# Antibody mutations against an HTH cro/C1-type domain-containing protein

The target was an HTH cro/C1-type domain-containing protein from Eubacteriales: MLREIVDELTSIRIKNKITMDELSLRSGVSQKHISNIENHRATPTIETLNKIANGLGVDIQLKISNHIPRNQKEVV

The starting antibody Fv, with heavy (H:) and light (L:) chains each numbered sequentially, was: VH: QVQLQQWGAGLLKPSETLSLTCAVYGVSFSGNNYYWIRQPPGKGLEWIGEISRSGTISYNPSLKSRVTISVDTSKNQFSLKLSSVTAADTAVYYCAREGIRIRRRRLVVEIIWGQGTMVTVSS VL: DIQMTQSPSSLSASVGDRVTITCRASQSVLFLLNWYQQKPGKAPKLLIYAASSLESGVPSRFSGSGSGTDFTLTISSLQPEDFATYYCQQALRYPYTFGQGTKLEIK

Structure prediction before any mutation:
């Protein structure tokens, strides 16, 4: 599963013509670490994977938010 | 509609080779992961092996010496062979398809299982 | 191999009860944990993927939480059709090991 998630994120980066350097700036993850992750040479932490995903406009973690007096908030 | 249909011989003698085939309908074969999983009667699930969407084949180390997974993309089929079976290989065998996509900024995982094939190994 | 341990192995509960099942991994699996429901004589059905994501068509009374090594499946108000065995599965690396299962019986 992890390999496939990383491959989907890499596909999103390439389709949107985002360089690894630009993703590094957006995510706060070093370009070297992004390269190692994309080439399956490193296993990202949850925090790192979320940073990369957020830099691409993707939310990998589903959080149920309750911002009201106990009404449901749809996960986006 | 995506469906997995599986078939193969359900009754084997010890030392024979188990051979099962899974066909995929209603979707392109490429771009997905494909699994074999088994369940002995009254027991839990055991992952046997996988064909990744890149075409890499991976096996459970406990079975690796006896298991072969193969693909026929022209027929949208994949197969399991398990050699030198014993009574311990008696189980329901399942094929499965896993699609992983990112849609509308969210991770979406879809897993569809075949109907199962009961395989009995008896003396 | 990453060992997956479920607790409890079985439980009985009444319709309307809140049920909690736990799954512990021998090492971190990040958020890559699936929950399956299996009814007798049927293939397992995906309920929850990526620790907390609800599969399409699964009732909202099911929820998942956790990350790393400790994970929980919750059924908020148990229904008669929830009689089944529940499995967790880590999806980080091969072999994709399953928990031993939790058999849920309705009183």
């Amino acid at each position: 599963m992890l390999r496939e998630i990383v491959d989907e994120l890499t596909s999103i980066r390439i389709k949107n013509k985002i360089t690894m350097d630009e993703l590094s700036l957006r995510s706060g993850v070093s370009q070297k670490h992004i390269s190692n992750i994309e080439n399956h040479r490193a296993t990202p932490t949850i925090e790192t994977l979320n940073k990369i995903a957020n830099g691409l406009g993707v939310d990998i973690q589903l959080k149920i938010s309750n911002h009201i007096p106990r009404n449901q908030k749809e996960v986006v | 509609q995506v469906q997995l249909q599986q078939w193969g011989a359900g009754l084997l003698k010890p030392s024979e080779t188990l051979s099962l085939t899974c066909a995929v309908y209603g979707v392109s074969f490429s771009g997905n992961n494909y699994y074999w999983i088994r369940q002995p009667p009254g027991k839990g699930l055991e992952w046997i092996g996988e064909i990744s969407r890149s075409g890499t084949i991976s096996y459970n180390p406990s079975l690796k010496s006896r298991v072969t997974i193969s693909v026929d993309t022209s027929k949208n089929q994949f197969s399991l062979k398990l050699s030198s079976v014993t009574a311990a290989d008696t189980a329901v065998y399942y094929c499965a398809r896993e699609g992983i996509r990112i849609r509308r900024r969210r991770l979406v995982v879809e897993i569809i299982w075949g109907q199962g094939t009961m395989v009995t190994v008896s003396s | 191999d990453i060992q997956m341990t479920q607790s409890p192995s079985s439980l009985s509960a009444s319709v309307g009860d809140r049920v909690t099942i736990t799954c512990r991994a021998s090492q971190s699996v990040l958020f890559l944990l699936n929950w399956y429901q299996q009814k007798p004589g049927k293939a397992p059905k995906l309920l929850i993927y990526a620790a907390s994501s609800l599969e399409s068509g699964v009732p909202s009374r099911f929820s998942g939480s956790g990350s790393g090594t400790d994970f929980t499946l919750t059924i908020s108000s148990l229904q008669p059709e929830d009689f089944a065995t529940y499995y967790c599965q880590q999806a980080l690396r091969y072999p994709y090991t399953f928990g031993q299962g939790t058999k849920l019986e309705i009183k």

Every structure and every effect on binding described here came from computational prediction, not from measurement.

## The target's first helix and its neighbours

The first design combined H:Leu107Ile + L:Ala91Ile. In CDR-H3, H:Leu107 rested against target Ile5, while L:Ala91 in CDR-L3 touched target Met1 and shared a backbone hydrogen bond with it. The pair was predicted to be very harmful, and no reliable binding mode emerged. Isoleucine branches close to the backbone, which may have crowded either site.

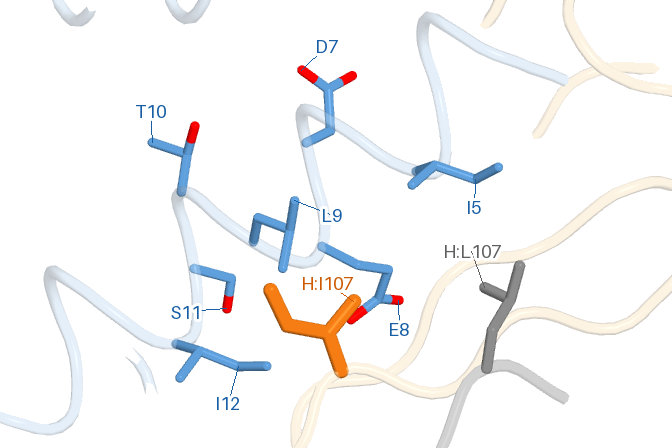
H:Leu107Ile overlaid on the starting pose near target Ile5, Glu8 and Leu9, with the old side chain gray, the new one orange and target residues blue. Throughout, dashed lines are the polar contacts of just the one model drawn; the text counts only contacts that most of the models share.

H:Asn33Asp changed a CDR-H1 residue that lay against target Glu4 and hydrogen-bonded to it. This mutation was predicted to be helpful, and the design became the current lead. H:Asp33 still touched Glu4, but the hydrogen bond gave way to a meeting of like charges, which would normally be a cost. Meanwhile H:Arg53 gained a hydrogen bond to the Glu4 backbone. The aspartate may have helped position that arginine, although the contacts did not clearly explain the gain.

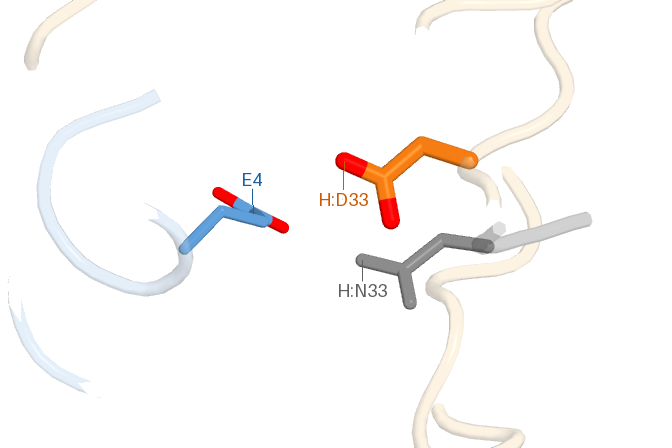
H:Asn33Asp beside target Glu4.

Next came H:Asp33Lys + L:Leu30Gln. The aspartate faced target Glu4, and the CDR-L1 leucine grazed target Leu2, Thr43, Pro44 and Ile46. The prediction was of a very harmful change. H:Lys33 formed a salt bridge with Glu4, but the binding position shifted, and L:Gln30 only brushed Pro44, Thr45 and Ile46. Either mutation could have been responsible, and an attractive charge pair was not enough to compensate.

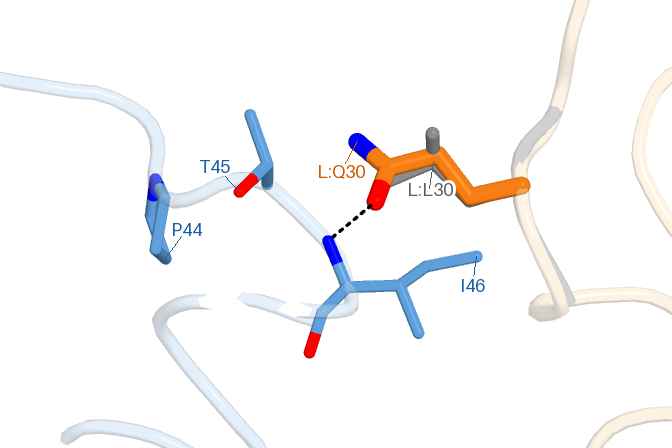
L:Leu30Gln near target Pro44, Thr45 and Ile46, with the earlier binder overlaid on the new pose.

H:Arg53Gln + H:Ile102Leu altered two residues facing the first helix. H:Arg53, in CDR-H2, touched target Glu4 and formed a salt bridge with Glu8. H:Ile102, in CDR-H3, nestled against target Glu8, Leu9, Ile12 and Val58, its backbone hydrogen-bonded to Glu8. Together the mutations were predicted to be severely harmful, leaving the complex uncertain. Losing the positive charge or reshaping the hydrophobic contact could each account for that.

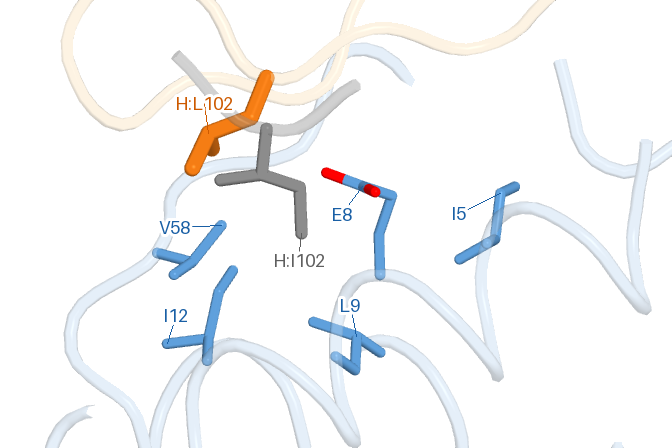
H:Ile102Leu among target Glu8, Leu9, Ile12 and Val58.

## CDR-L1 and the heavy-chain contacts along the helix

In H:Ser54Asn + L:Leu30Ile, the CDR-H2 serine had no consistent target contact, and the leucine skimmed target Leu2, Thr43, Pro44 and Ile46. This design was predicted to be harmful. H:Asn54 just reached target Arg3, while L:Ile30 kept the faint contacts except the one with Leu2. Such small differences offered no clear explanation.

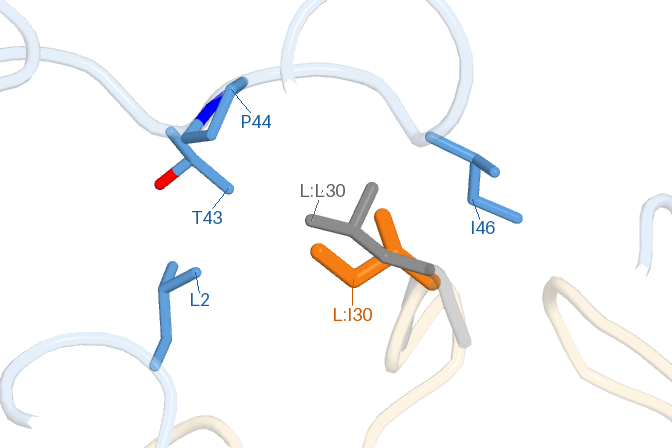
L:Leu30Ile near target Leu2, Thr43, Pro44 and Ile46.

L:Phe31Val shrank a CDR-L1 side chain that lay across target Ile5, Ile46, Leu49 and Leu62. On its own it was predicted to be very harmful, and the antibody could not be placed with confidence. Those target residues formed a broad hydrophobic patch, which an aromatic ring could cover but valine was probably too short to reach.

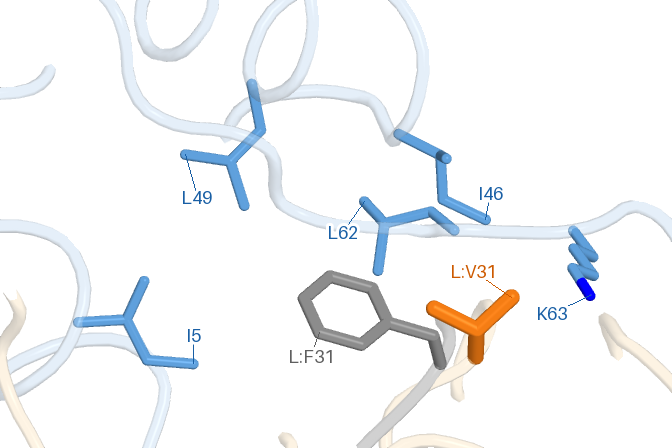
L:Phe31Val overlaid on the lead's pose near target Ile5, Ile46, Leu49 and Leu62.

H:Asp33Glu kept the negative charge beside target Glu4 and lengthened the side chain by one carbon. The predicted effect was strongly harmful, with no dependable complex. Since the charge was unchanged, reach seemed to matter: the longer acid may have crowded the site or come too close to Glu4.

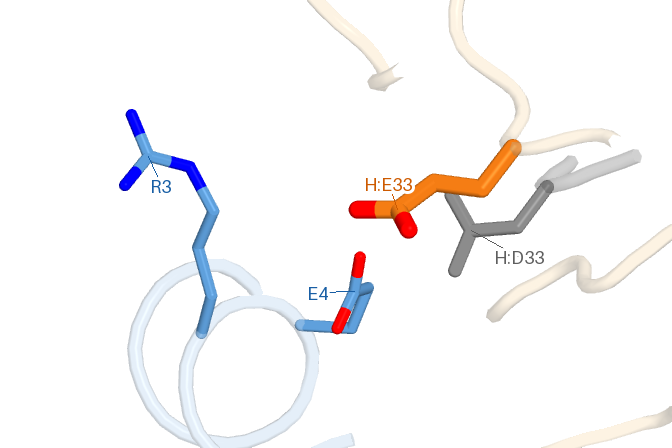
H:Asp33Glu overlaid on the lead's pose near target Arg3 and Glu4.

H:Ile102Gln + L:Leu30Tyr replaced the isoleucine lying against target Glu8, Leu9, Ile12 and Val58, along with the leucine at the fringe of target Ile46. The combination was predicted to be very harmful and gave no settled arrangement. A polar amide would be a poor match for the mostly nonpolar surface under H:Ile102, though the bulky tyrosine may also have interfered.

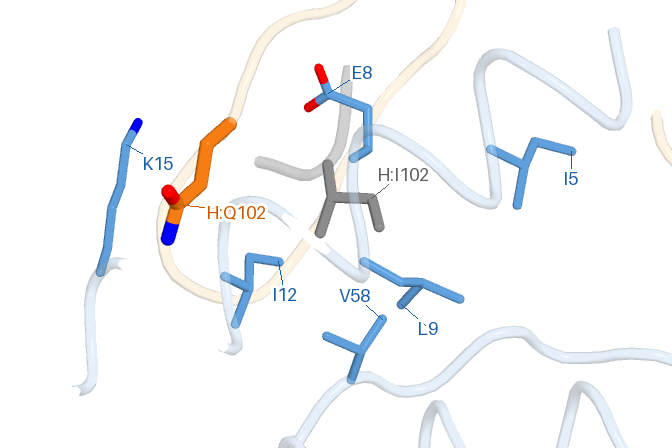
H:Ile102Gln overlaid on the lead's pose near target Glu8, Leu9, Ile12 and Val58.

## CDR-H3 and neighbouring CDR-H1

H:Arg105His + H:Val109Trp changed two CDR-H3 positions. The arginine lay against target Gly57 and made a backbone hydrogen bond with Asp59 in the same loop, while the valine touched target Met1. These mutations were predicted to be highly harmful, and the binding mode became unclear. Tryptophan may have been too large beside Met1, or histidine may have unsettled the loop pairing.

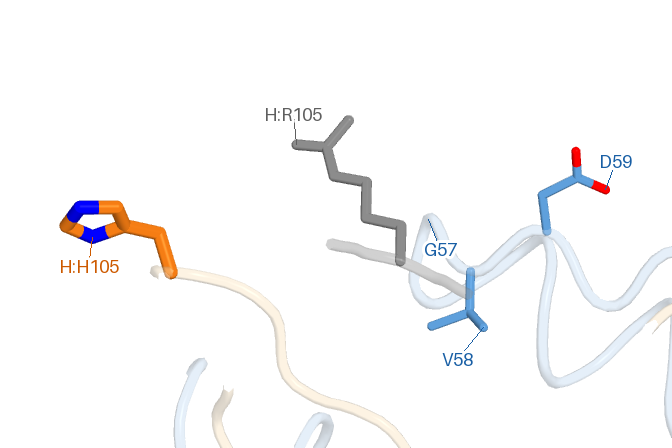
H:Arg105His overlaid on the lead's pose near target Gly57, Val58 and Asp59.

H:Leu107Trp enlarged the side chain resting on target Ile5. It was predicted to be very harmful, yielding no trustworthy complex. Both residues are hydrophobic, so the likely problem was fitting a large, rigid ring into a space suited to leucine.

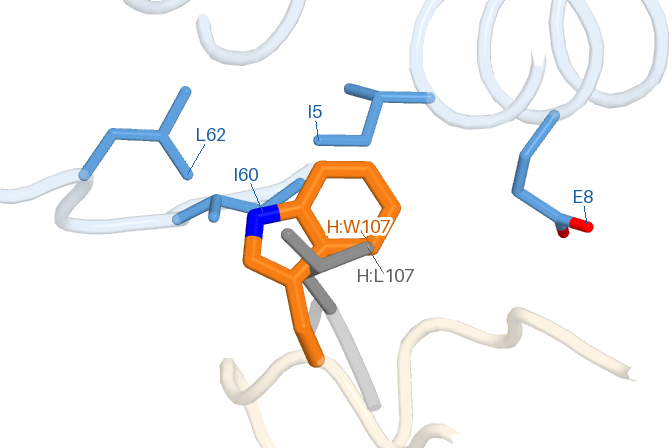
H:Leu107Trp near target Ile5, Glu8, Ile60 and Leu62.

With H:Asp33Ser + H:Arg101Lys, the acid beside target Glu4 was removed, and a CDR-H3 arginine that grazed target Glu8 was shortened. The result was predicted to be harmful. H:Ser33 hydrogen-bonded to Glu4 and H:Lys101 still grazed Glu8, but H:Arg53 lost its bond to the Glu4 backbone. That fitted the idea of aspartate supporting H:Arg53, though the second mutation left the cause open.

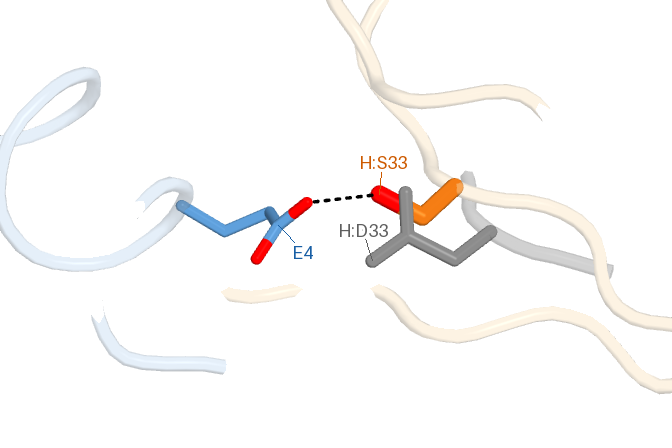
H:Asp33Ser beside target Glu4.

## Around target Met1 and the Gly57–Asp59 loop

H:Gly99Ser + L:Ala91Met paired a CDR-H3 glycine that had no regular target contact with the alanine that touched target Met1 and bonded to its backbone. The design was predicted to be helpful and became the current lead, retaining H:Asp33. L:Met91 kept both interactions, and H:Ser99 stayed clear of the target. A flexible methionine may have fitted more fully around Met1, or serine may have steadied CDR-H3. H:Arg53 lost its bond to the target Glu4 backbone here too, so that bond was evidently dispensable.

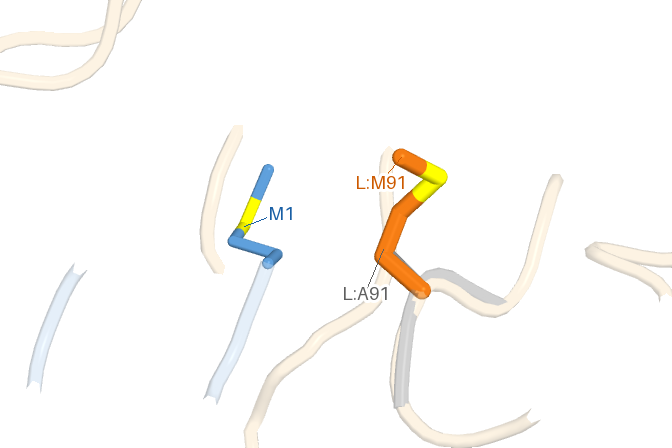
L:Ala91Met beside target Met1, with the earlier binder overlaid on the new pose.

L:Met91Asp + L:Tyr94Glu put two acids into CDR-L3, replacing the methionine against target Met1 and a tyrosine with no lasting target contact. This was predicted to be harmless, with about the same outcome as the current lead, which stayed in place. L:Asp91 preserved the interactions with Met1 and added a hydrogen bond to its backbone, while L:Tyr96 lost one. L:Glu94 made no steady contact. The exchanged bonds may have roughly cancelled.

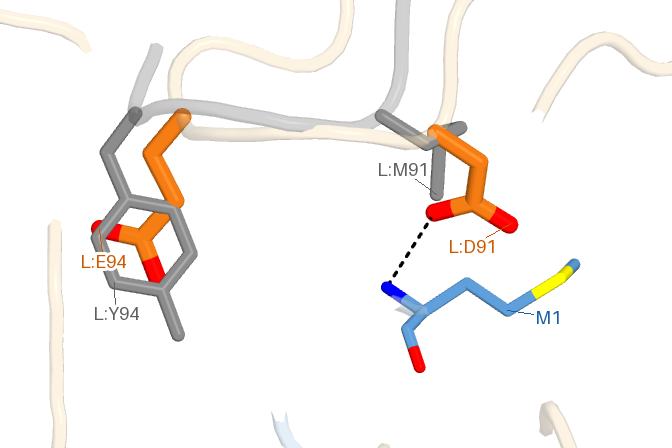
L:Met91Asp + L:Tyr94Glu near target Met1.

H:Val109Pro altered the CDR-H3 valine touching target Met1. The mutation was predicted to be severely harmful, and no convincing placement was found. Proline restricts the backbone and lacks an amide hydrogen, so it may have distorted the loop that carried H:Ile102 and H:Leu107.

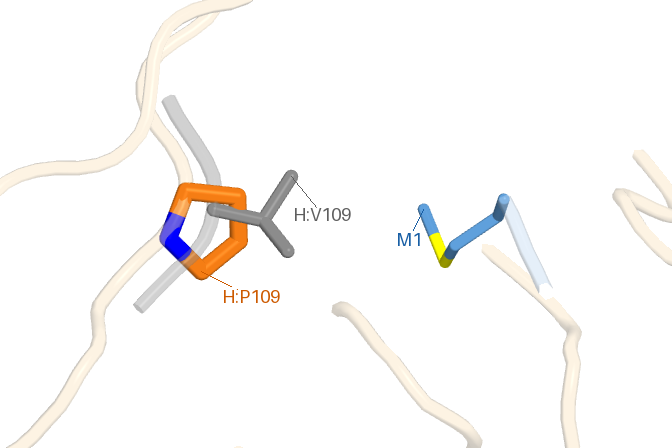
H:Val109Pro overlaid on the lead's pose near target Met1.

The next design was H:Arg105Met + L:Met91Asp. In the current lead, the arginine touched target Gly57, bonded to the Asp59 backbone and formed a salt bridge with Glu74, while the methionine engaged target Met1. The pair was predicted to be harmful. H:Met105 kept only the Gly57 contact, and the antibody moved, with L:Asp91 leaving Met1 for a salt bridge with target Lys15. L:Asp91 had been tolerated alongside L:Glu94, which cast suspicion on losing the arginine without proving it.

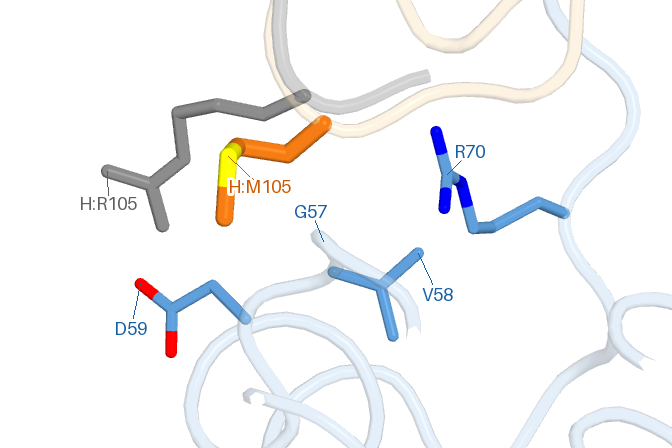
H:Arg105Met near target Gly57, Val58 and Asp59, with the earlier binder overlaid on the new pose.

## The rim of the site and the target's first helix

H:Arg101Tyr + L:Asn34Tyr replaced two lightly engaged residues: the arginine brushed target Glu8, and the CDR-L1 asparagine brushed target Met1. A harmful effect was predicted. The antibody bound in a different orientation, with L:Tyr34 hydrogen-bonded to target Lys15 and H:Tyr101 making no consistent contact. The original arrangement may have lacked room for one or both rings.

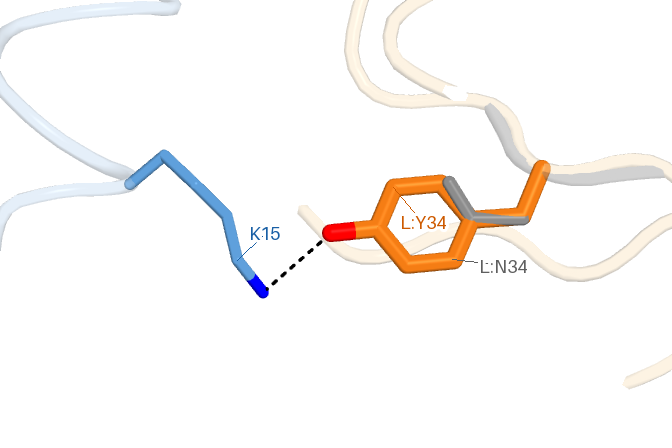
L:Asn34Tyr near target Lys15, with the earlier binder overlaid on the new pose.

H:Glu98Ala + L:Tyr94Glu changed a CDR-H3 glutamate close to the like charge of target Glu4, together with the CDR-L3 tyrosine that stood clear of the target. These mutations were predicted to be helpful, and both entered the current lead. Neither new residue contacted the target steadily, and L:Phe31 lost touch with target Ile5. Relief of repulsion near Glu4 was a plausible reason, but neither mutation was tested alone.

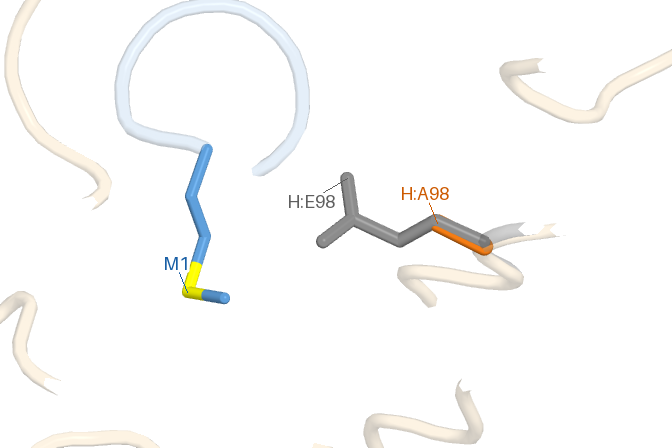
H:Glu98Ala near target Met1.

H:Arg101Asn + H:Leu107Met changed the arginine at the edge of target Glu8 and the leucine, which by then touched both target Ile5 and Ile60. The design was predicted to be very harmful, even though H:Arg53 regained its bond to the target Glu4 backbone. H:Asn101 still grazed Glu8, and H:Met107 kept Ile5 but lost Ile60. A poorer hydrophobic fit, or less positive charge near Glu8, may have been the cost.

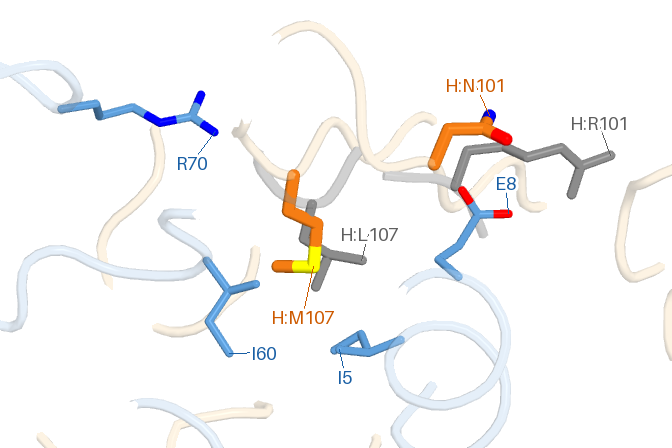
H:Leu107Met + H:Arg101Asn near target Ile5, Glu8 and Ile60.

## The interface as a whole

The best design carried H:Asn33Asp + H:Glu98Ala + H:Gly99Ser + L:Ala91Met + L:Tyr94Glu. It was predicted to bind far better than the starting antibody, with a confidently modelled interface.

Its sequence was: VH: QVQLQQWGAGLLKPSETLSLTCAVYGVSFSGNDYYWIRQPPGKGLEWIGEISRSGTISYNPSLKSRVTISVDTSKNQFSLKLSSVTAADTAVYYCARASIRIRRRRLVVEIIWGQGTMVTVSS VL: DIQMTQSPSSLSASVGDRVTITCRASQSVLFLLNWYQQKPGKAPKLLIYAASSLESGVPSRFSGSGSGTDFTLTISSLQPEDFATYYCQQMLREPYTFGQGTKLEIK

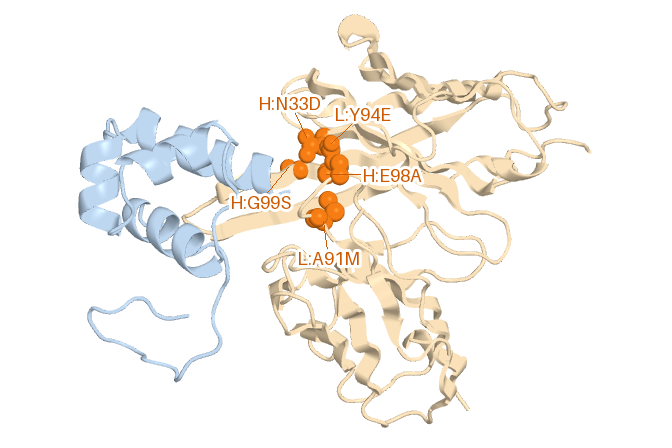
The final complex, with the target pale blue, the binder pale orange and side chains that differ from the start shown as orange spheres.

The predictions favored keeping the hydrophobic contacts closely matched in shape. That meant an aromatic L:Phe31 over target Ile46 and Leu49, H:Leu107 against target Ile5 and Ile60, and H:Ile102 against target Leu9, Ile12 and Val58. Target Met1 was held by H:Ile100, H:Val109, L:Leu32 and L:Met91, with hydrogen bonds to its backbone from L:Met91 and L:Tyr96.

On the polar side, they favored H:Arg53 paired with target Glu8, H:Arg105 along the target Gly57–Asp59 loop, and a short aspartate at H:33 despite neighbouring target Glu4. An uncharged residue at H:98 also appeared suitable. The support for H:98, H:Ile102 and both arginines came from paired mutations and was therefore less direct.

The clearest things to avoid were shrinking L:Phe31 to valine, enlarging H:Leu107 to tryptophan, lengthening H:Asp33 to glutamate and placing proline at H:109. New salt bridges or hydrogen bonds did not rescue designs in which the antibody moved, so the predictions favored adjustments that preserved its position on the hydrophobic surface.